# Nanobody replacements against a MIP18 family-like domain-containing protein

The nanobody covers a surface of helices and loops on its target, a MIP18 family-like domain-containing protein. This surface mixes acidic side chains with nonpolar ones, including methionine, valine, proline and leucine. All structures and outcomes here are computed predictions, with no affinity measurements behind them.

Target sequence: MSDDQVGAAGPPAEAAPAQAERGTTLRASEEMIRDALSEVYDPEIGIDVVSLGLVYGVDVDEKGLLTVEMTLTSPFCPLASILESQVHAVCLPLPGIENVRVDLVWDPPWDPRTMASDEVKLELGLY

Starting nanobody: EVQLVESGGGVVQPGGSLRLSCAASGFYVFIKSMAWYRQAAGIERELIASIRVLIGPDYVDSVKGRFTISRDNSENTMYLQMNSLRAEDTGLYYCARRGGYVRGYKYWGQGTLVTVSS

Computed backbone of the complex, before any changes:
């Protein structure tokens, strides 16, 4: 028996008799998407792309297309396609995601002093 | 809120088997790397098995071939199947999940006790 009041962690429960899908329970939140993206590591630094501040934005449209707006630590990184593949792999299984697009952007330029997490700044000696 | 609850520990004879469960709430078990640690009396917790999102399971040498880590997405639960148990496997077993943006394991259960004795 599904009960909307007793939503616990885990896969979305099979819907109660209500006819409409519950958008928030059927679609990954931005927090969940960023949590999944934290499994993707920059191959040069060895720190995940979220903690480095490389993820500028995430958006899921009404058709389930997730767009990940992100940058790289260098515009000449030869491993961009590998990072894109890893982003696809961690995000496609998320609730409500039908496809994933990675948009590489260069403005603003990546600046770890303002964009990386506090823990990463301490680890790299940036205050 | 992320919570992890272990169960399935108990007393078993050498050569026996147990299956540990780690029931998760606050996240889906398939989106984050998770692990099992164990702690014998008087020593530090040790990683024994991990299951990663992008890479398959990994095990320390002492449990390879005897232990199997897995996840059941429908029950939102991680498991540790322990076969051919030995006295040295006695200890408190913890499941753990990686932190959101930080390296390492941030979320821990309270542990379930496994005792292997003849």
């Amino acid at each position: 028996m599904s009960d909307d009041q007793v939503g616990a962690a885990g896969p979305p429960a099979e819907a109660a008799p209500a006819q409409a899908e519950r958008g928030t329970t059927l679609r990954a939140s931005e927090e969940m998407i960023r949590d999944a993206l934290s499994e993707v590591y920059d191959p040069e630094i060895g720190i995940d792309v979220v903690s480095l501040g490389l993820v500028y934005g995430v958006d899921v449209d009404e058709k389930g297309l997730l767009t990940v707006e992100m940058t790289l630590t260098s515009p000449f990184c030869p491993l961009a396609s590998i990072l894109e593949s890893q982003v696809h792999a961690v995000c496609l299984p998320l609730p409500g995601i039908e496809n994933v697009r990675v948009d590489l952007v260069w403005d603003p330029p990546w600046d770890p002093r303002t964009m990386a997490s506090d823990e990463v700044k301490l680890e790299l000696g940036l205050y | 809120e992320v919570q992890l609850v272990e169960s399935g520990g108990g007393v078993v004879q050498p050569g026996g088997s147990l299956r540990l469960s780690c029931a998760a709430s606050g996240f889906y078990v398939f989106i984050k790397s998770m692990a099992w640690y164990r702690q014998a009396a008087g020593i530090e917790r040790e990683l024994i098995a991990s299951i990663r999102v992008l890479i398959g399971p990994d095990y320390v040498d002492s449990v390879k071939g005897r232990f199997t880590i897995s996840r059941d997405n429908s029950e939102n639960t991680m498991y540790l199947q322990m076969n051919s148990l030995r006295a040295e496997d006695t200890g408190l077993y913890y499941c753990a999940r990686r932190g959101g943006y930080v390296r390492g394991y941030k979320y821990w259960g309270q542990g379930t006790l496994v005792t292997v004795s003849s």

Numbering is sequential along each chain and follows no antibody scheme. Each variant is built from and compared with the running best, initially the starting nanobody.

## K32->N and R98->N

What happens when asparagine replaces both K32 in CDR1 and R98 in CDR3?

Prediction: The pair is predicted to be strongly deleterious. Binder K32 forms salt bridges with target D35 and E39, while binder R98 pairs with target E39 and hydrogen-bonds to Y41. The variant cannot be placed reliably on the target. Losing two positive charges beside acidic residues is a plausible cause, but this variant cannot separate the two replacements.

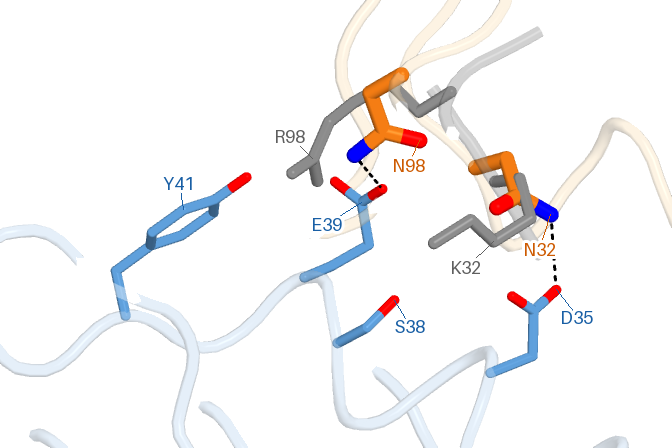
K32->N and R98->N are shown with old side chains in gray, new ones in orange, and target D35, S38, E39 and Y41 in blue. The close-ups each come from a single predicted structure, whose polar contacts are dashed; some don't hold up in repeat predictions, and the text doesn't count them.

## K32->T

How does threonine fare at position 32, with binder R98 left in place?

Prediction: This replacement is predicted to be strongly deleterious. Besides its salt bridges, the lysine hydrogen-bonds to target S38 and the backbone of D35. No dependable binding arrangement emerges with threonine, which is uncharged and probably too short to reach these partners.

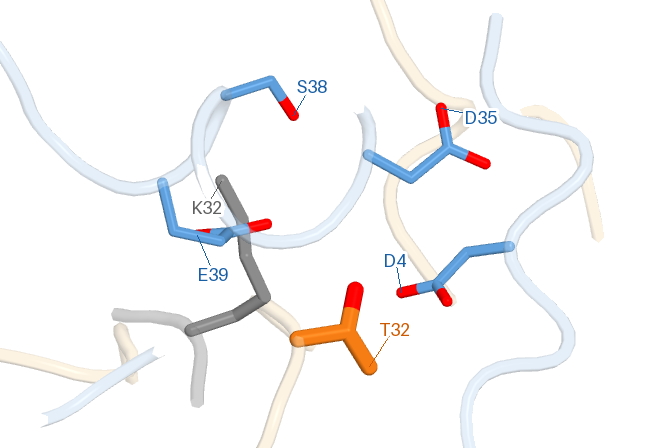
K32->T is shown with target D35, S38 and E39.

## Y28->P and Y101->G

What follows when Y28 in CDR1 becomes proline and Y101 in CDR3 becomes glycine?

Prediction: Together they are predicted to be strongly beneficial, and both enter the running best. Binder Y28 rests against target M32 and P95, and proline keeps only the M32 contact. Binder Y101 merely grazes target D48 and S51, whereas glycine hydrogen-bonds to both through its backbone.

The nanobody shifts, bringing its V102 against target E123 and breaking the salt bridge from its R98 to target E39. Glycine may let the loop backbone approach more closely, although this comparison cannot credit either replacement alone.

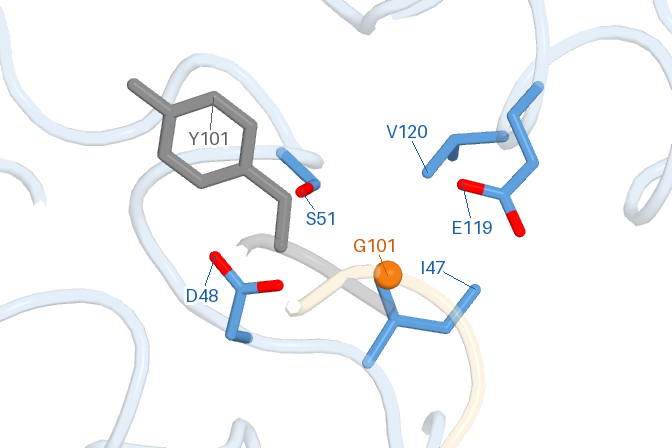
Y101->G is shown with target I47, D48, S51, E119 and V120, the old binder overlaid on the new pose.

## I31->L

What is the effect of exchanging isoleucine for its isomer leucine in CDR1?

Prediction: The exchange is predicted to be strongly deleterious. Binder I31 packs against target D35 and L94, while the leucine variant's placement is too uncertain to assign contacts. Since size and hydrophobicity hardly change, the position of the side-chain branch probably matters.

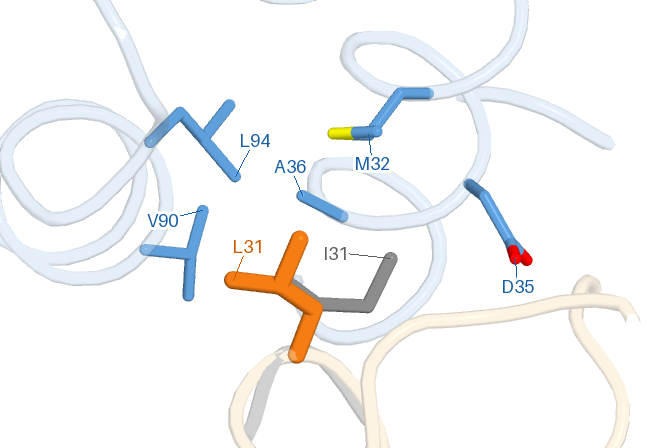
I31->L is shown with target M32, D35, A36, V90 and L94, the variant overlaid on the earlier pose.

## I55->G

How does the design respond to removing the side chain of I55 in CDR2?

Prediction: Removal is predicted to be neutral, and the running best keeps isoleucine. The binder moves, but neither residue makes a lasting target contact, which fits the lack of effect.

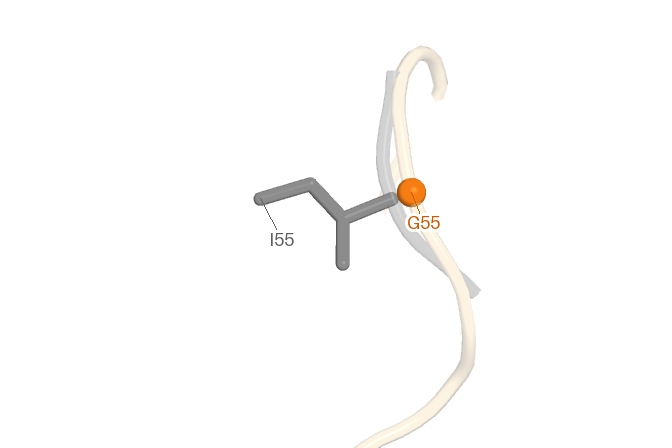
I55->G is shown with the old binder overlaid on the new pose and no target residue near enough to draw.

## L54->V

What does the shorter valine do in place of L54 in CDR2?

Prediction: Valine is predicted to be strongly deleterious. Leucine lies against target Q86 and V90, whereas valine only brushes V90 in an altered pose. Leucine's extra reach seems important for packing against this helix.

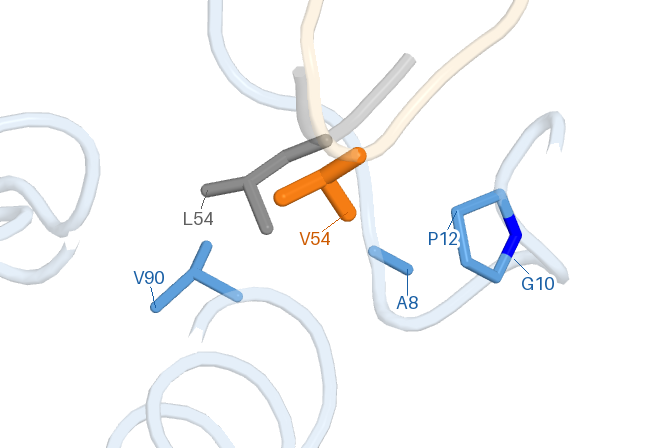
L54->V is shown with target A8, G10, P12 and V90, the old binder overlaid on the new pose.

## R98->N

How does asparagine fare at CDR3 position 98 when binder K32 is retained?

Prediction: It is predicted to be beneficial and joins the running best. Before the replacement, binder R98 only skims target E39 and Y41. Asparagine hydrogen-bonds to both as the binder resettles, suggesting that a compact amide suits this space. The earlier double-asparagine result may therefore reflect the loss of K32, though binder positions 28 and 101 also differ there.

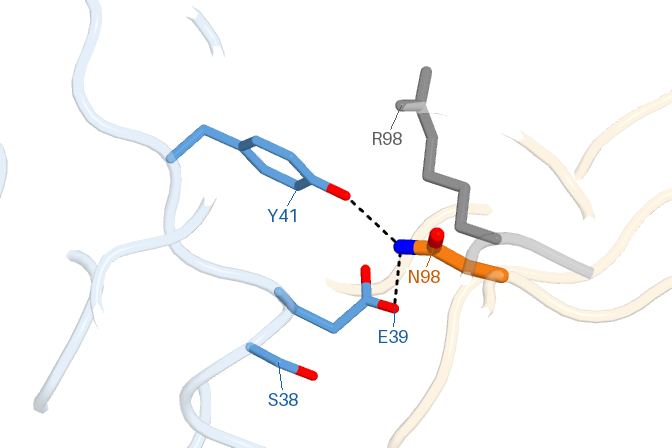
R98->N is shown with target S38, E39 and Y41.

## F30->W and V102->Q

What comes of combining tryptophan at CDR1 position 30 with glutamine at CDR3 position 102?

Prediction: The combination is predicted to be deleterious. Binder F30 sits against target P93, which tryptophan scarcely contacts. Glutamine keeps valine's contact with target E123 and adds E119. As the pose changes, however, binder I31 loses target D35 and binder R103 loses target Y41. The larger ring may fit poorly, but neither replacement is tested alone.

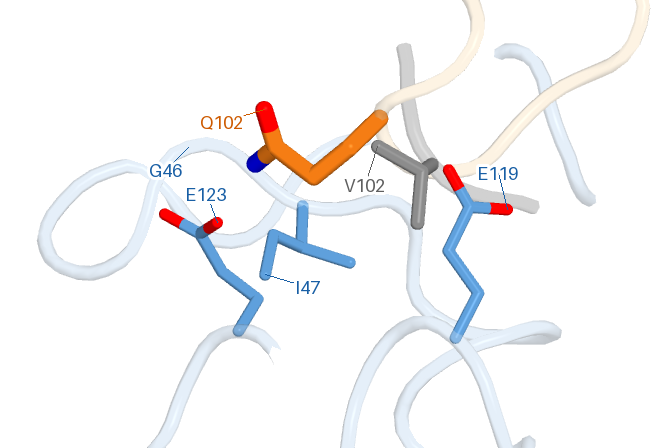
V102->Q is shown with target G46, I47, E119 and E123, the old binder overlaid on the new pose.

## G101->Y

What happens if tyrosine returns to CDR3 position 101?

Prediction: Its return is predicted to be deleterious. Glycine's backbone hydrogen-bonds to target D48 and S51. Tyrosine retains backbone bonding to D48, packs against target I47, E119 and V120, and hydrogen-bonds to E123 and the E119 backbone. Binder L54 also gains contact with target A89.

The shifted pose gives up the bond to target S51, the packing of binder V102 against target E123, and the salt bridge from binder K106 to target E119. These losses may outweigh the gains, though the contacts alone do not settle it.

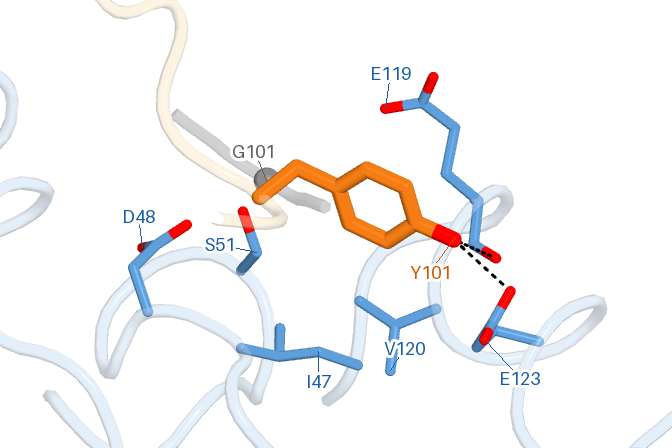
G101->Y is shown with target I47, D48, S51, E119, V120 and E123.

## I31->L and V102->L

How do leucines at CDR1 position 31 and CDR3 position 102 perform together?

Prediction: This variant is predicted to be strongly deleterious. With the binder displaced, its residue 31 trades target D35 and L94 for A36, while its residue 102 keeps target E123 and adds I47. Given its earlier result alone, I31->L is the likelier cause. The effect of V102->L remains unresolved.

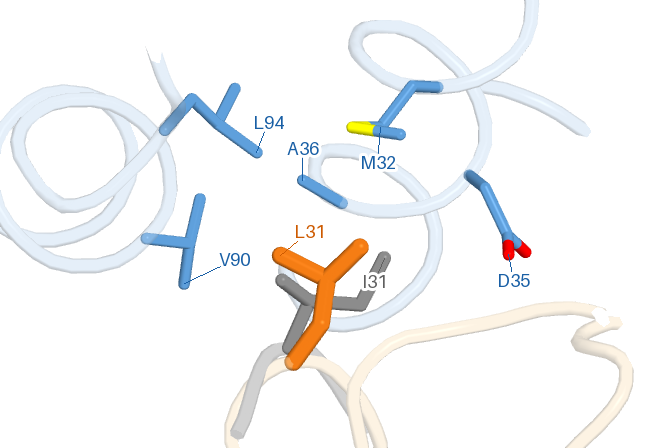
I31->L is shown with target M32, D35, A36, V90 and L94.

## G101->R

What does arginine do at CDR3 position 101, near the target's acidic residues?

Prediction: Arginine is predicted to be strongly deleterious. It forms a salt bridge with target E119, but the binder moves and its K106 loses that same partner. Glycine's backbone bonds to target D48 and S51 also disappear. The variant apparently swaps one salt bridge for another at the expense of a close backbone fit.

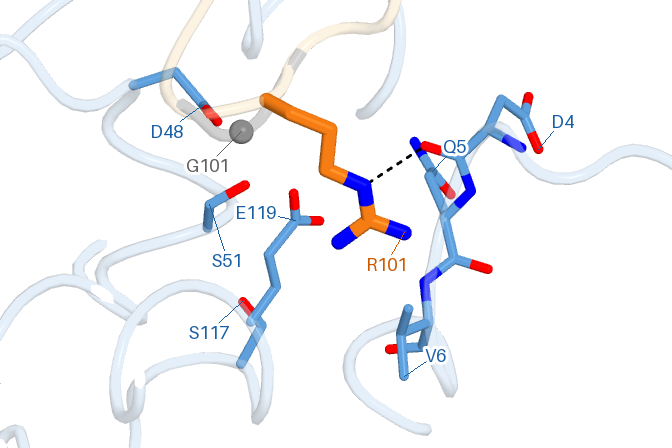
G101->R is shown with target residues including D48, S51, S117 and E119.

## F27->Y

What is the effect of adding a hydroxyl to F27 in CDR1?

Prediction: The addition is predicted to be deleterious. Phenylalanine lightly touches target D35, while tyrosine has no persistent target contact. The pose changes, and binder R103 leaves target Y41. These small differences do not clearly explain the outcome.

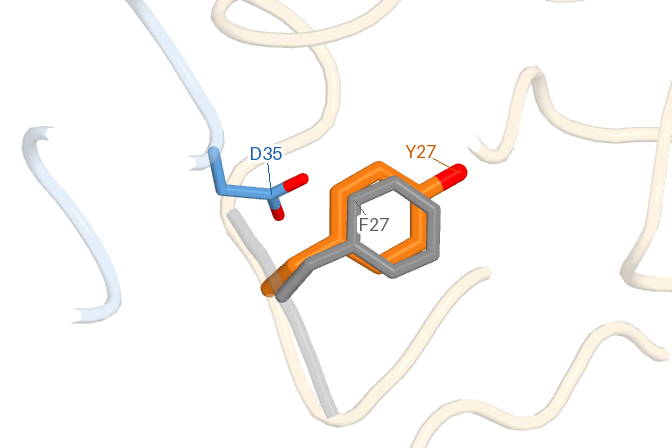
F27->Y is shown with target D35.

## R103->L

How does leucine compare with arginine at CDR3 position 103?

Prediction: The replacement is predicted to be neutral, so arginine stays. Arginine leans on target Y41, whereas leucine just grazes target E119 after the binder shifts. Neither the charge nor the Y41 contact appears essential here.

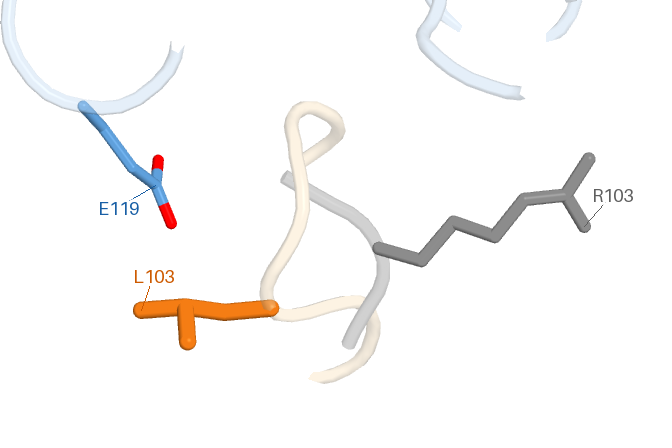
R103->L is shown with target E119, the old binder overlaid on the new pose.

## L54->E

What follows when glutamate takes the place of L54 in CDR2?

Prediction: Glutamate is predicted to be deleterious. Leucine's packing against target Q86 and V90 gives way to contact with A89. The new pose adds a hydrogen bond between the backbones of binder G101 and target D48. That gain seems insufficient to offset placing a charge against a largely nonpolar patch.

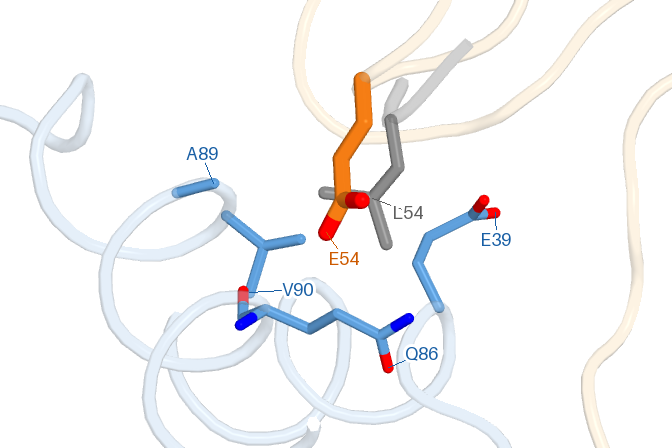
L54->E is shown with target E39, Q86, A89 and V90.

## I55->G with N98 present

How does glycine fare at CDR2 position 55 now that the running best carries N98?

Prediction: Here it is predicted to be beneficial, and it is carried forward. Neither isoleucine nor glycine holds a steady target contact. The binder shifts and its R103 loses target Y41, which does not explain the gain. Glycine may help CDR2 settle, but its earlier neutral result suggests that any advantage depends on the rest of the binder.

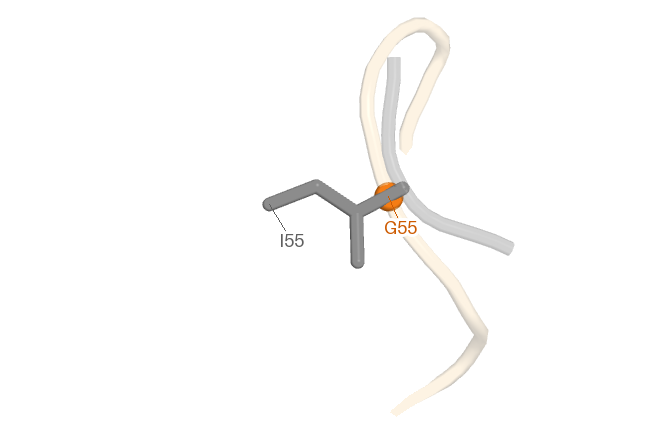
I55->G is shown with no target residue near enough to draw.

## What this target wants from a binder

The overall best carries Y28->P, I55->G, R98->N and Y101->G, a set predicted to be strongly beneficial relative to the start.

Final nanobody: EVQLVESGGGVVQPGGSLRLSCAASGFPVFIKSMAWYRQAAGIERELIASIRVLGGPDYVDSVKGRFTISRDNSENTMYLQMNSLRAEDTGLYYCARNGGGVRGYKYWGQGTLVTVSS

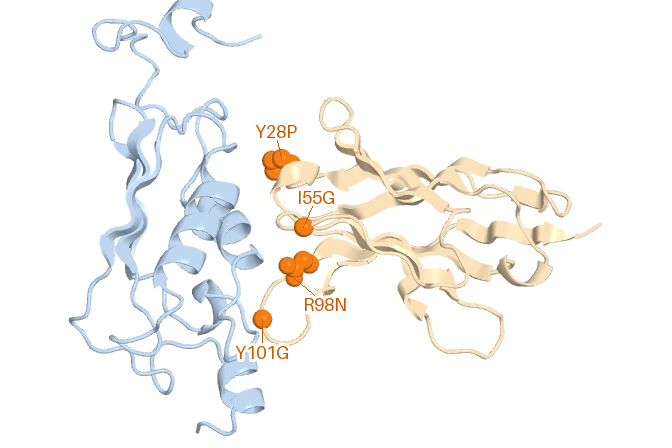
The final complex is shown with the target in pale blue, the binder in pale orange, and side chains that differ from the start as orange spheres.

Against the target's acidic helix, the predictions favor lysine at binder position 32, bridging target D35 and E39. Binder R97 adds a salt bridge to target D35, and binder S33 hydrogen-bonds to target E39. In this pose, asparagine is preferred to arginine at binder position 98, where it bonds to target E39 and Y41.

For nonpolar packing, the predictions favor binder I31 against target L94 and binder L54 against target Q86 and V90. Binder P28, F30 and V53 extend this coverage to target M32, P93 and V90, respectively. In CDR3, glycine is favored at position 101, with its backbone bonded to target D48 and S51. Binder V102 packs nearby, and binder K106 pairs with target E119.

Binder position 103 tolerates leucine, and glycine at 55 is neutral or beneficial depending on context. The predictions argue against a short, uncharged residue at binder position 32, leucine at 31, valine or glutamate at 54, bulky side chains at 101, tyrosine at 27, and F30->W combined with V102->Q.